# Side-chain requirements of a minibinder against a DUF302 domain-containing protein

The target is a protein containing DUF302, a domain of unknown function. Its site combines a helical face, where nonpolar side chains lie among charged ones, with neighbouring strands and loops.

Target sequence: MYQLAKGLIDVNVEDFAYVVETEKSFEEASVSVLRAVEQKGWAVFNVIDIGERLSSKGFDQKPLKLIEMCNGKHANTFLNKSRYVSLFMPCRINIMEENGKIKIATMRASVMSQFFPEVVAEEAMAVEKAVIEIIDNAK

Starting minibinder, 94 residues: SSRERFLRAVQREYERAEENGEKDFYLVLYGQYSDASEEVLQEMKAAAEGDRARLESMLLRYVAMGEDVDQEDASPEQRRRIQRKVDEYLEKLQ

Computed backbone of the complex, before any changes:
Amino acid sequence: MYQLAKGLIDVNVEDFAYVVETEKSFEEASVSVLRAVEQKGWAVFNVIDIGERLSSKGFDQKPLKLIEMCNGKHANTFLNKSRYVSLFMPCRINIMEENGKIKIATMRASVMSQFFPEVVAEEAMAVEKAVIEIIDNAK
Amino acid sequence: SSRERFLRAVQREYERAEENGEKDFYLVLYGQYSDASEEVLQEMKAAAEGDRARLESMLLRYVAMGEDVDQEDASPEQRRRIQRKVDEYLEKLQ
Repeated sequence: MYQLAKGLIDVNVEDFAYVVETEKSFEEASVSVLRAVEQKGWAVFNVIDIGERLSSKGFDQKPLKLIEMCNGKHANTFLNKSRYVSLFMPCRINIMEENGKIKIATMRASVMSQFFPEVVAEEAMAVEKAVIEIIDNAK
Repeated sequence: SSRERFLRAVQREYERAEENGEKDFYLVLYGQYSDASEEVLQEMKAAAEGDRARLESMLLRYVAMGEDVDQEDASPEQRRRIQRKVDEYLEKLQ
């Protein structure tokens, strides 16, 4: 059923996201991501446990956690180019259970340059590379 | 709860870590997400074992993390503000 729905929308997550699978538990992956963000010298703004919030209300929801983070220099650079870039901010790493497996995922920052001609692709790719490195160090 | 499971995972990584820098990070992380932050500050003092530089390093990480300061790009003013708060904690822990 879920494979059929995926094909009907013709959406490939890999077109806009970087996704890895991990052998770590949901909680271990969460801790590892936070460590990797700190090691990069980036700030964590929020940890939002969506799965717990929905489950505590009685929904049948699988684990999902959002880790919001930024680098102030990159954020300032993009905001000075377009205020609407803020719709893609802050950078976020998601940790989720999918089909019994734990995934760590982020939206590719390079997507921004497709919508905002003022955003230089090289700068967006630098942010994307940094977030991918964080994920690769956490997995 | 999910928060409690997360904190237990932090504690497990703290117990498994063999290098002080890594252990100190997990202690700081626990302090940020627990209701027992004053108790964790005393644990930081105990973990430092009288090594003032180690305690200052833990407190600096703790303050920077709690104030969302990007350590890679912190301004001189941000660094001074963080250091003042670290000094306040050091005095409290005397």

Binder helices 1 and 2 meet the target helix bearing E27, V31, L34, R35 and E38, while a loop after binder helix 4 reaches target G41, F45 and N71. All structures described here, and all gains, losses and neutral effects, are computational estimates rather than measurements. Each step modifies the running best, initially the starting design.

## 1. Y33V

Y33V in the binder is predicted to weaken binding. Y33, on helix 2, rests against the target strand residue V47, whereas the variant cannot be placed confidently. Valine may be too short to reach the strand.

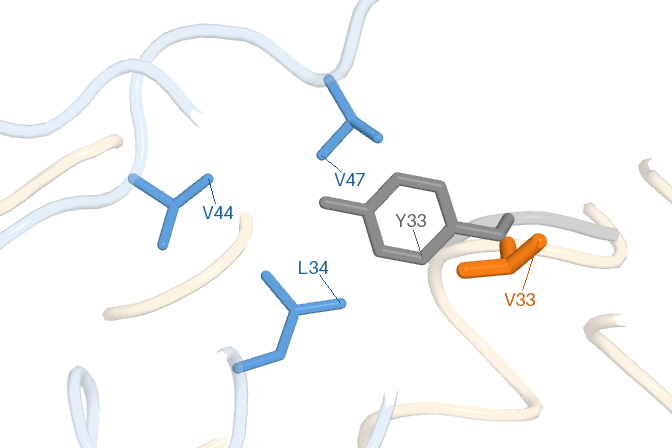
Y33V near target L34, V44 and V47, with the old side chain gray, the new one orange and target residues blue. Each close-up shows one of several predicted models, with close polar atoms joined by dashes; the description keeps to bonds found in a majority of the models.

## 2. S1N/S2G

Once S1N/S2G is made, the predicted interaction is about as strong as in the running best, which is retained. Binder residue 1 loses a marginal contact with target E52; residue 2 gives up its hydrogen bond to target D49 and now only grazes E52. That hydrogen bond therefore seems dispensable.

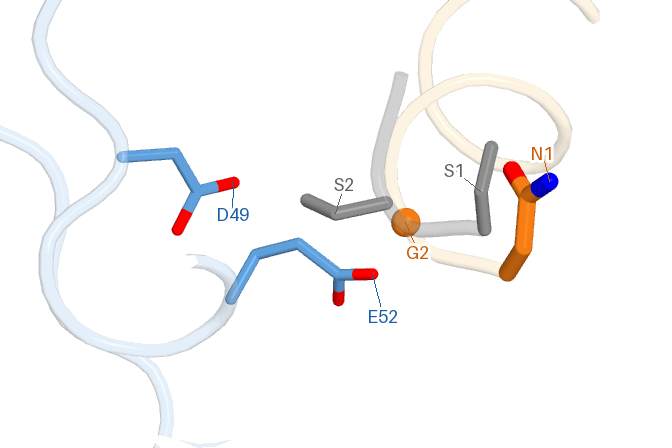
S1N/S2G with target D49 and E52.

## 3. V10W

V10W yields a binder expected to hold the target more loosely. V10, on helix 1, packs against target V31, and no reliable pose emerges with tryptophan. The indole is probably too bulky for this closely fitted contact between helices.

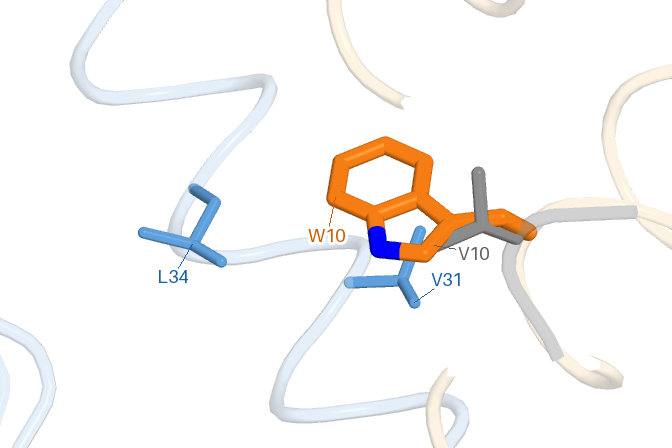
V10W with target V31 and L34.

## 4. R61N/E72Y

The computed effect of R61N/E72Y on binding is roughly neutral, and the pair is not kept. Binder R61 loses its salt bridge to target E38. Binder E72 hydrogen-bonds to target N71 and the G41 backbone, whereas tyrosine merely brushes G41. Binder E22 and Q71 also lose polar contacts, perhaps offset by relief of the repulsion between binder E13 and target E28.

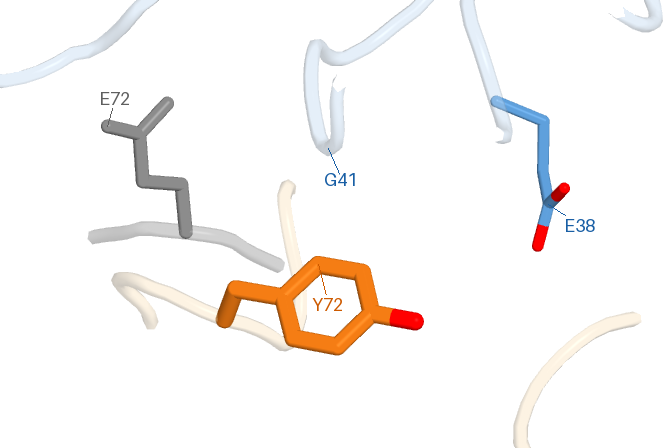
E72Y with target E38 and G41, the old binder laid onto the new pose.

## 5. R5W

In the R5W variant, predicted recognition of the target is far poorer. R5, on helix 1, lies along target E27 and forms a salt bridge with it; the variant has no dependable placement. A rigid, uncharged ring plausibly suits this acidic surface poorly.

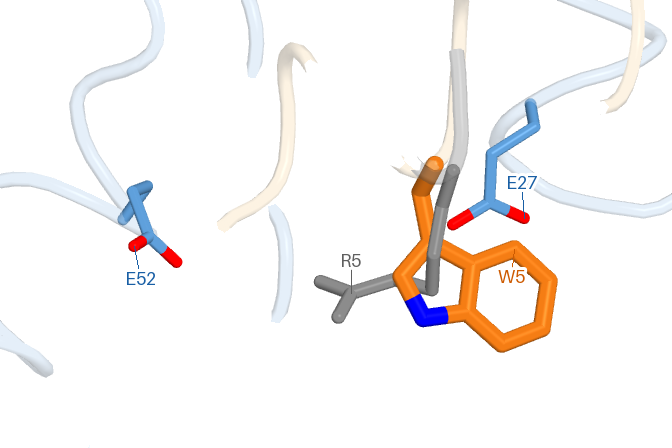
R5W with target E27 and E52, the variant laid onto the earlier pose.

## 6. F6I/V10L

Taken as a pair, F6I/V10L appears to disfavor binding strongly in the model. Binder F6 covers target S30, V31 and L34, with binder V10 also meeting V31, and the variant's position is uncertain. Losing the broad aromatic face may matter, but this step cannot separate the two changes.

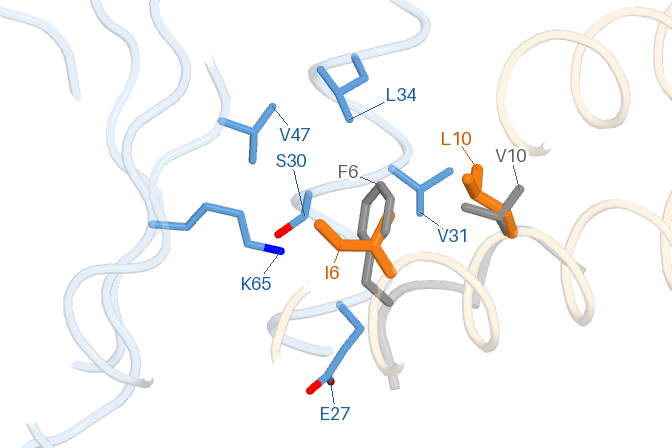
F6I/V10L laid onto the earlier pose, with target residues including S30, V31 and L34.

## 7. R5K

R5K leaves predicted binding essentially as it is and is not carried forward. Lysine still packs against target E27, without the salt bridge, and binder Y26 gains a hydrogen bond to target R35. Read alongside R5W, this suggests that a flexible, positive side chain suffices.

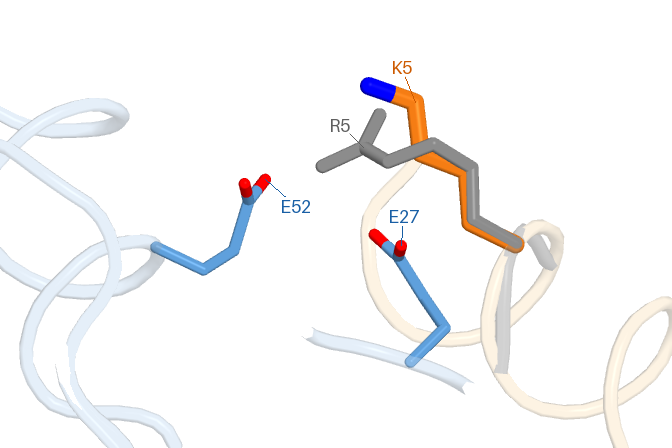
R5K with target E27 and E52.

## 8. S2Y

Once S2Y is made, the modelled interaction is undermined. S2, at the start of helix 1, sits against target D49 and E52, but the tyrosine variant finds no convincing pose. Since glycine is tolerated, added bulk is a likelier cause than a missing hydrogen bond.

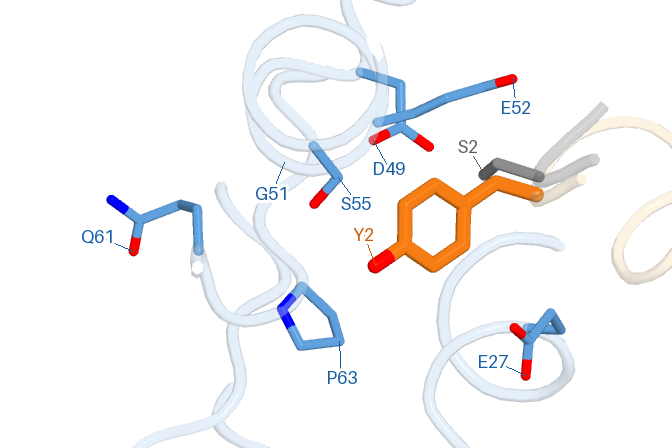
S2Y among target residues including E27, D49 and E52.

## 9. A9L

A9L yields a looser binder in the prediction. A9 presents its methyl group from helix 1 to target E27, and with leucine the arrangement of the complex is unresolved. The larger side chain may hold the helices apart.

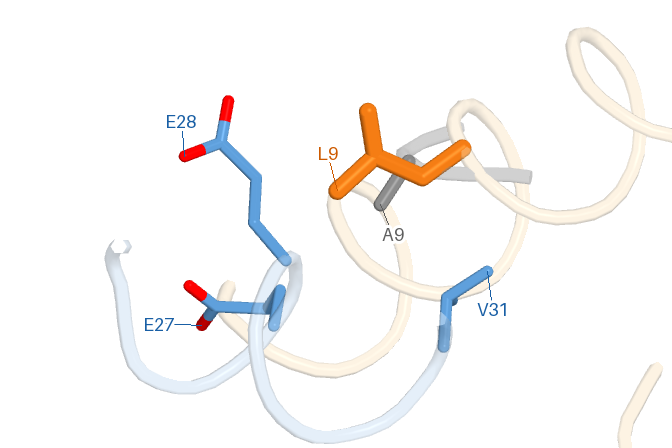
A9L with target E27, E28 and V31.

## 10. V10W/D68I

The effect of V10W/D68I on predicted binding is a large reduction. Binder V10 and the loop residue D68 originally touch target V31 and F45, respectively; neither replacement can be located reliably. Because V10W alone costs less, D68I probably adds a penalty, although isoleucine might seem a natural partner for phenylalanine.

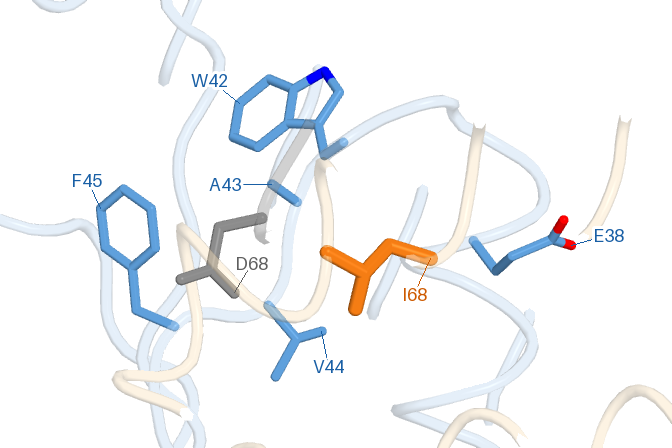
D68I laid onto the earlier pose, with target E38, W42, A43, V44 and F45.

## 11. F6Y

In the F6Y variant, computed recognition is far poorer. Only a hydroxyl is added to the ring that covers target S30, V31 and L34, yet no trustworthy pose remains. This largely nonpolar patch may offer the hydroxyl neither room nor a suitable hydrogen-bond partner.

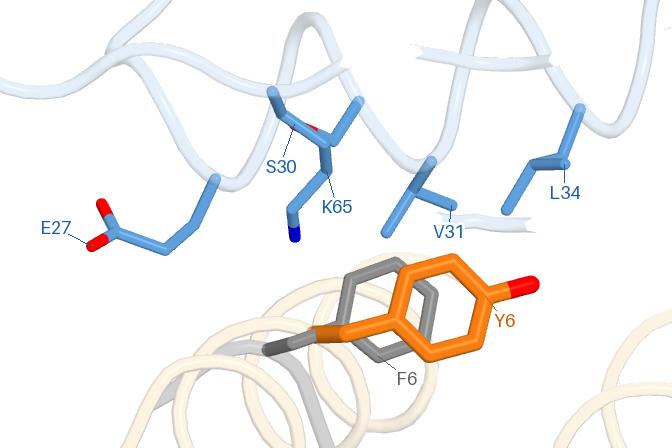
F6Y laid onto the earlier pose, with target E27, S30, V31, L34 and K65.

## 12. S2R

Taken on its own, S2R is predicted to disfavor binding. Arginine could in principle complement target D49 and E52, the acidic partners of the serine, but the variant has no well-defined placement. As with tyrosine, size seems to be the obstacle.

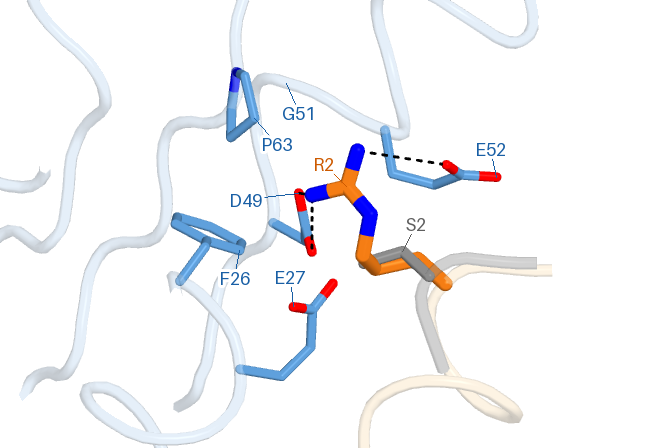
S2R among target residues including E27, D49 and E52.

## 13. V10I/E72S

V10I/E72S strengthens predicted binding and becomes the running best. Isoleucine keeps the contact with target V31, while serine only skims target G41, in place of the glutamate's hydrogen bonds. Binder E13 no longer lies near the like charge of target E28, although binder R61 now approaches that of target R35. One extra carbon at position 10 may improve packing, but neither change can be credited alone.

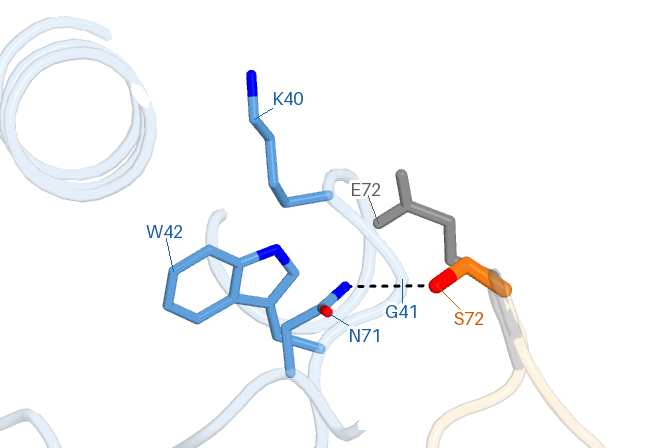
E72S with target K40, G41, W42 and N71.

## 14. L29K/Y33Q

Once L29K/Y33Q is made, the computed interaction is severely undermined. These helix 2 positions originally pack against target L34 and V47, and the variant cannot be positioned with confidence. Polar groups are presumably costly to bury against such hydrophobic partners, though each change's share is unknown.

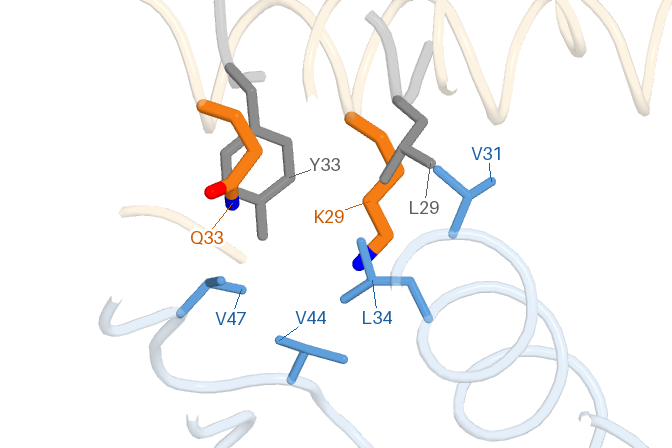
L29K/Y33Q with target V31, L34, V44 and V47.

## 15. D70S

D70S yields a binder predicted to be tighter, and it is carried forward. In the running best, the loop aspartate makes only glancing contacts around target G41 and N71. Serine hydrogen-bonds to the G41 backbone and packs against target W42 and A43, while binder D73 shifts its hydrogen bond from the backbone of target K73 to that of G72. A small, neutral side chain apparently lets the loop settle closer.

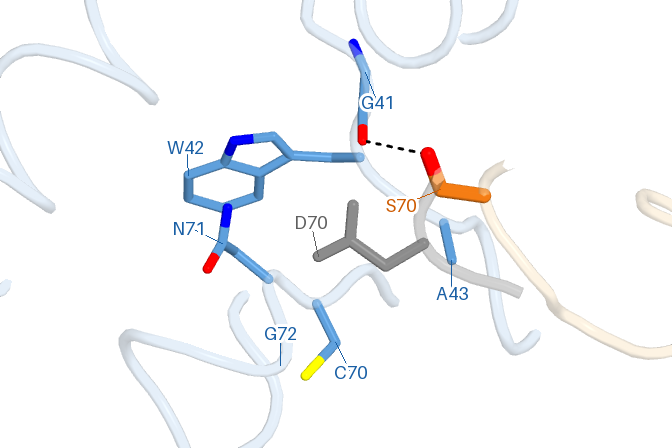
D70S with target G41, W42, A43, C70, N71 and G72.

## 16. D73L

The effect of D73L on modelled binding, judged against the running best, is a reduction. This loop residue trades its hydrogen bond to the target G72 backbone for packing against target N71, and binder S70 loses contact with target A43. The aspartate probably helps anchor the loop.

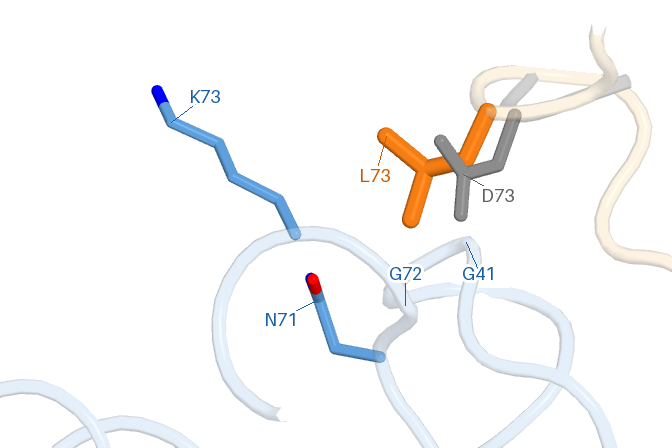
D73L with target G41, N71, G72 and K73.

## 17. I10A

In the I10A variant, predicted recognition is poorer. Alanine scarcely reaches target V31, against which isoleucine packs, and new contacts from binder A9 and R12 to target E28 do not compensate. With tryptophan also unfavorable, position 10 seems to need an intermediate size.

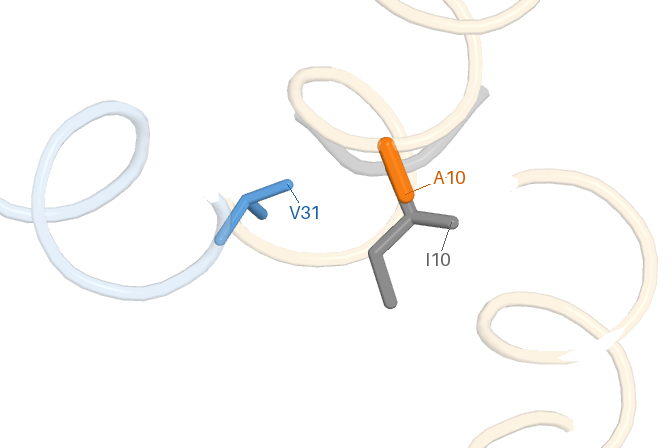
I10A with target V31.

## 18. R61G

Taken on its own, R61G appears binding-neutral in the model, so arginine stays. Removing this helix 4 side chain eliminates both a salt bridge to target E38 and a close approach to the positive target R35. The two effects may roughly cancel, or, as step 4 also suggests, the position may contribute little.

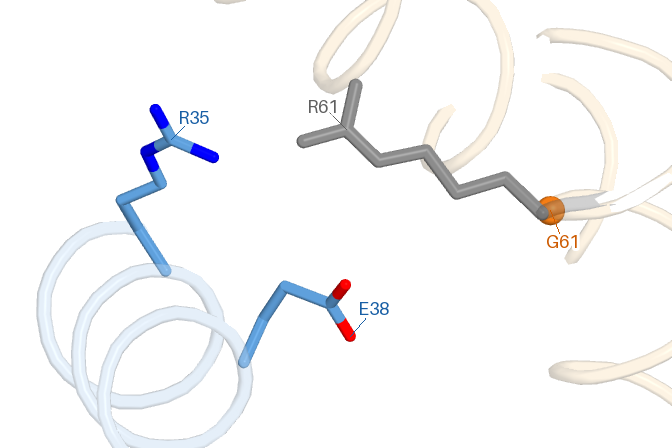
R61G with target R35 and E38.

## 19. D68G

D68G is predicted to strengthen binding and is kept. Aspartate packs against target F45, whereas glycine only lightly touches target A43, V44 and F45, so the contacts alone do not explain the gain. Given the apparent penalty of isoleucine, less bulk or greater backbone freedom in the loop is a more plausible cause than charge removal alone.

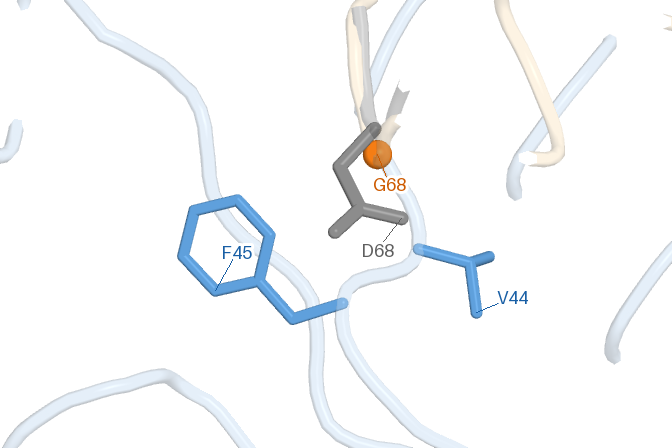
D68G with target V44 and F45.

## The best design and the preferences of the site

The best design carries V10I/D68G/D70S/E72S. It ranks far above the start in predicted binding, and its interface is modelled with confidence.

Final sequence: SSRERFLRAIQREYERAEENGEKDFYLVLYGQYSDASEEVLQEMKAAAEGDRARLESMLLRYVAMGEGVSQSDASPEQRRRIQRKVDEYLEKLQ

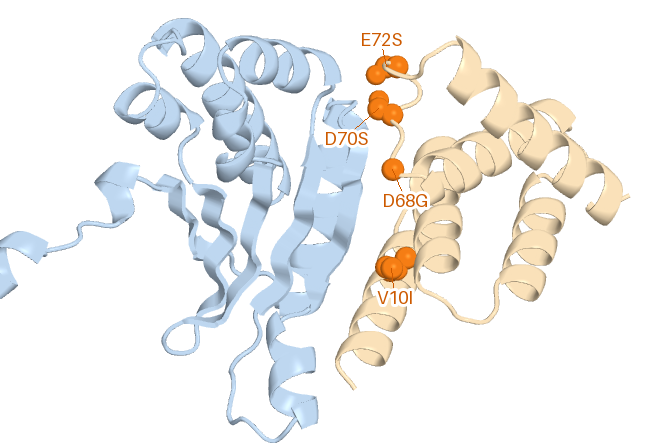
The final complex, with the target pale blue, the binder pale orange and side chains that differ from the start as orange spheres.

The predictions favor a closely fitted hydrophobic core over target V31, L34 and V47. On the binder, this means phenylalanine at position 6, a medium branched residue such as isoleucine at 10, and tyrosine at 33, probably supported by leucine at 29. Binder E22, F25 and Y26 also meet the target helix but are untested. Facing the acidic target residues E27, D49 and E52, the preference is for small side chains at binder positions 2 and 9 and arginine or lysine at 5.

In the binder loop, the predictions favor glycine at 68, with serine at 70 and aspartate at 73 hydrogen-bonding to the target backbone. Serine at 72 does likewise in the final model, though its separate value is unknown, and position 61 on helix 4 is permissive. The changes to avoid are large side chains at 2 and 9, tryptophan at 5 or 10, a ring hydroxyl at 6, alanine at 10, valine at 33, polar replacements at 29 and 33 together, leucine at 73, and probably isoleucine at 68.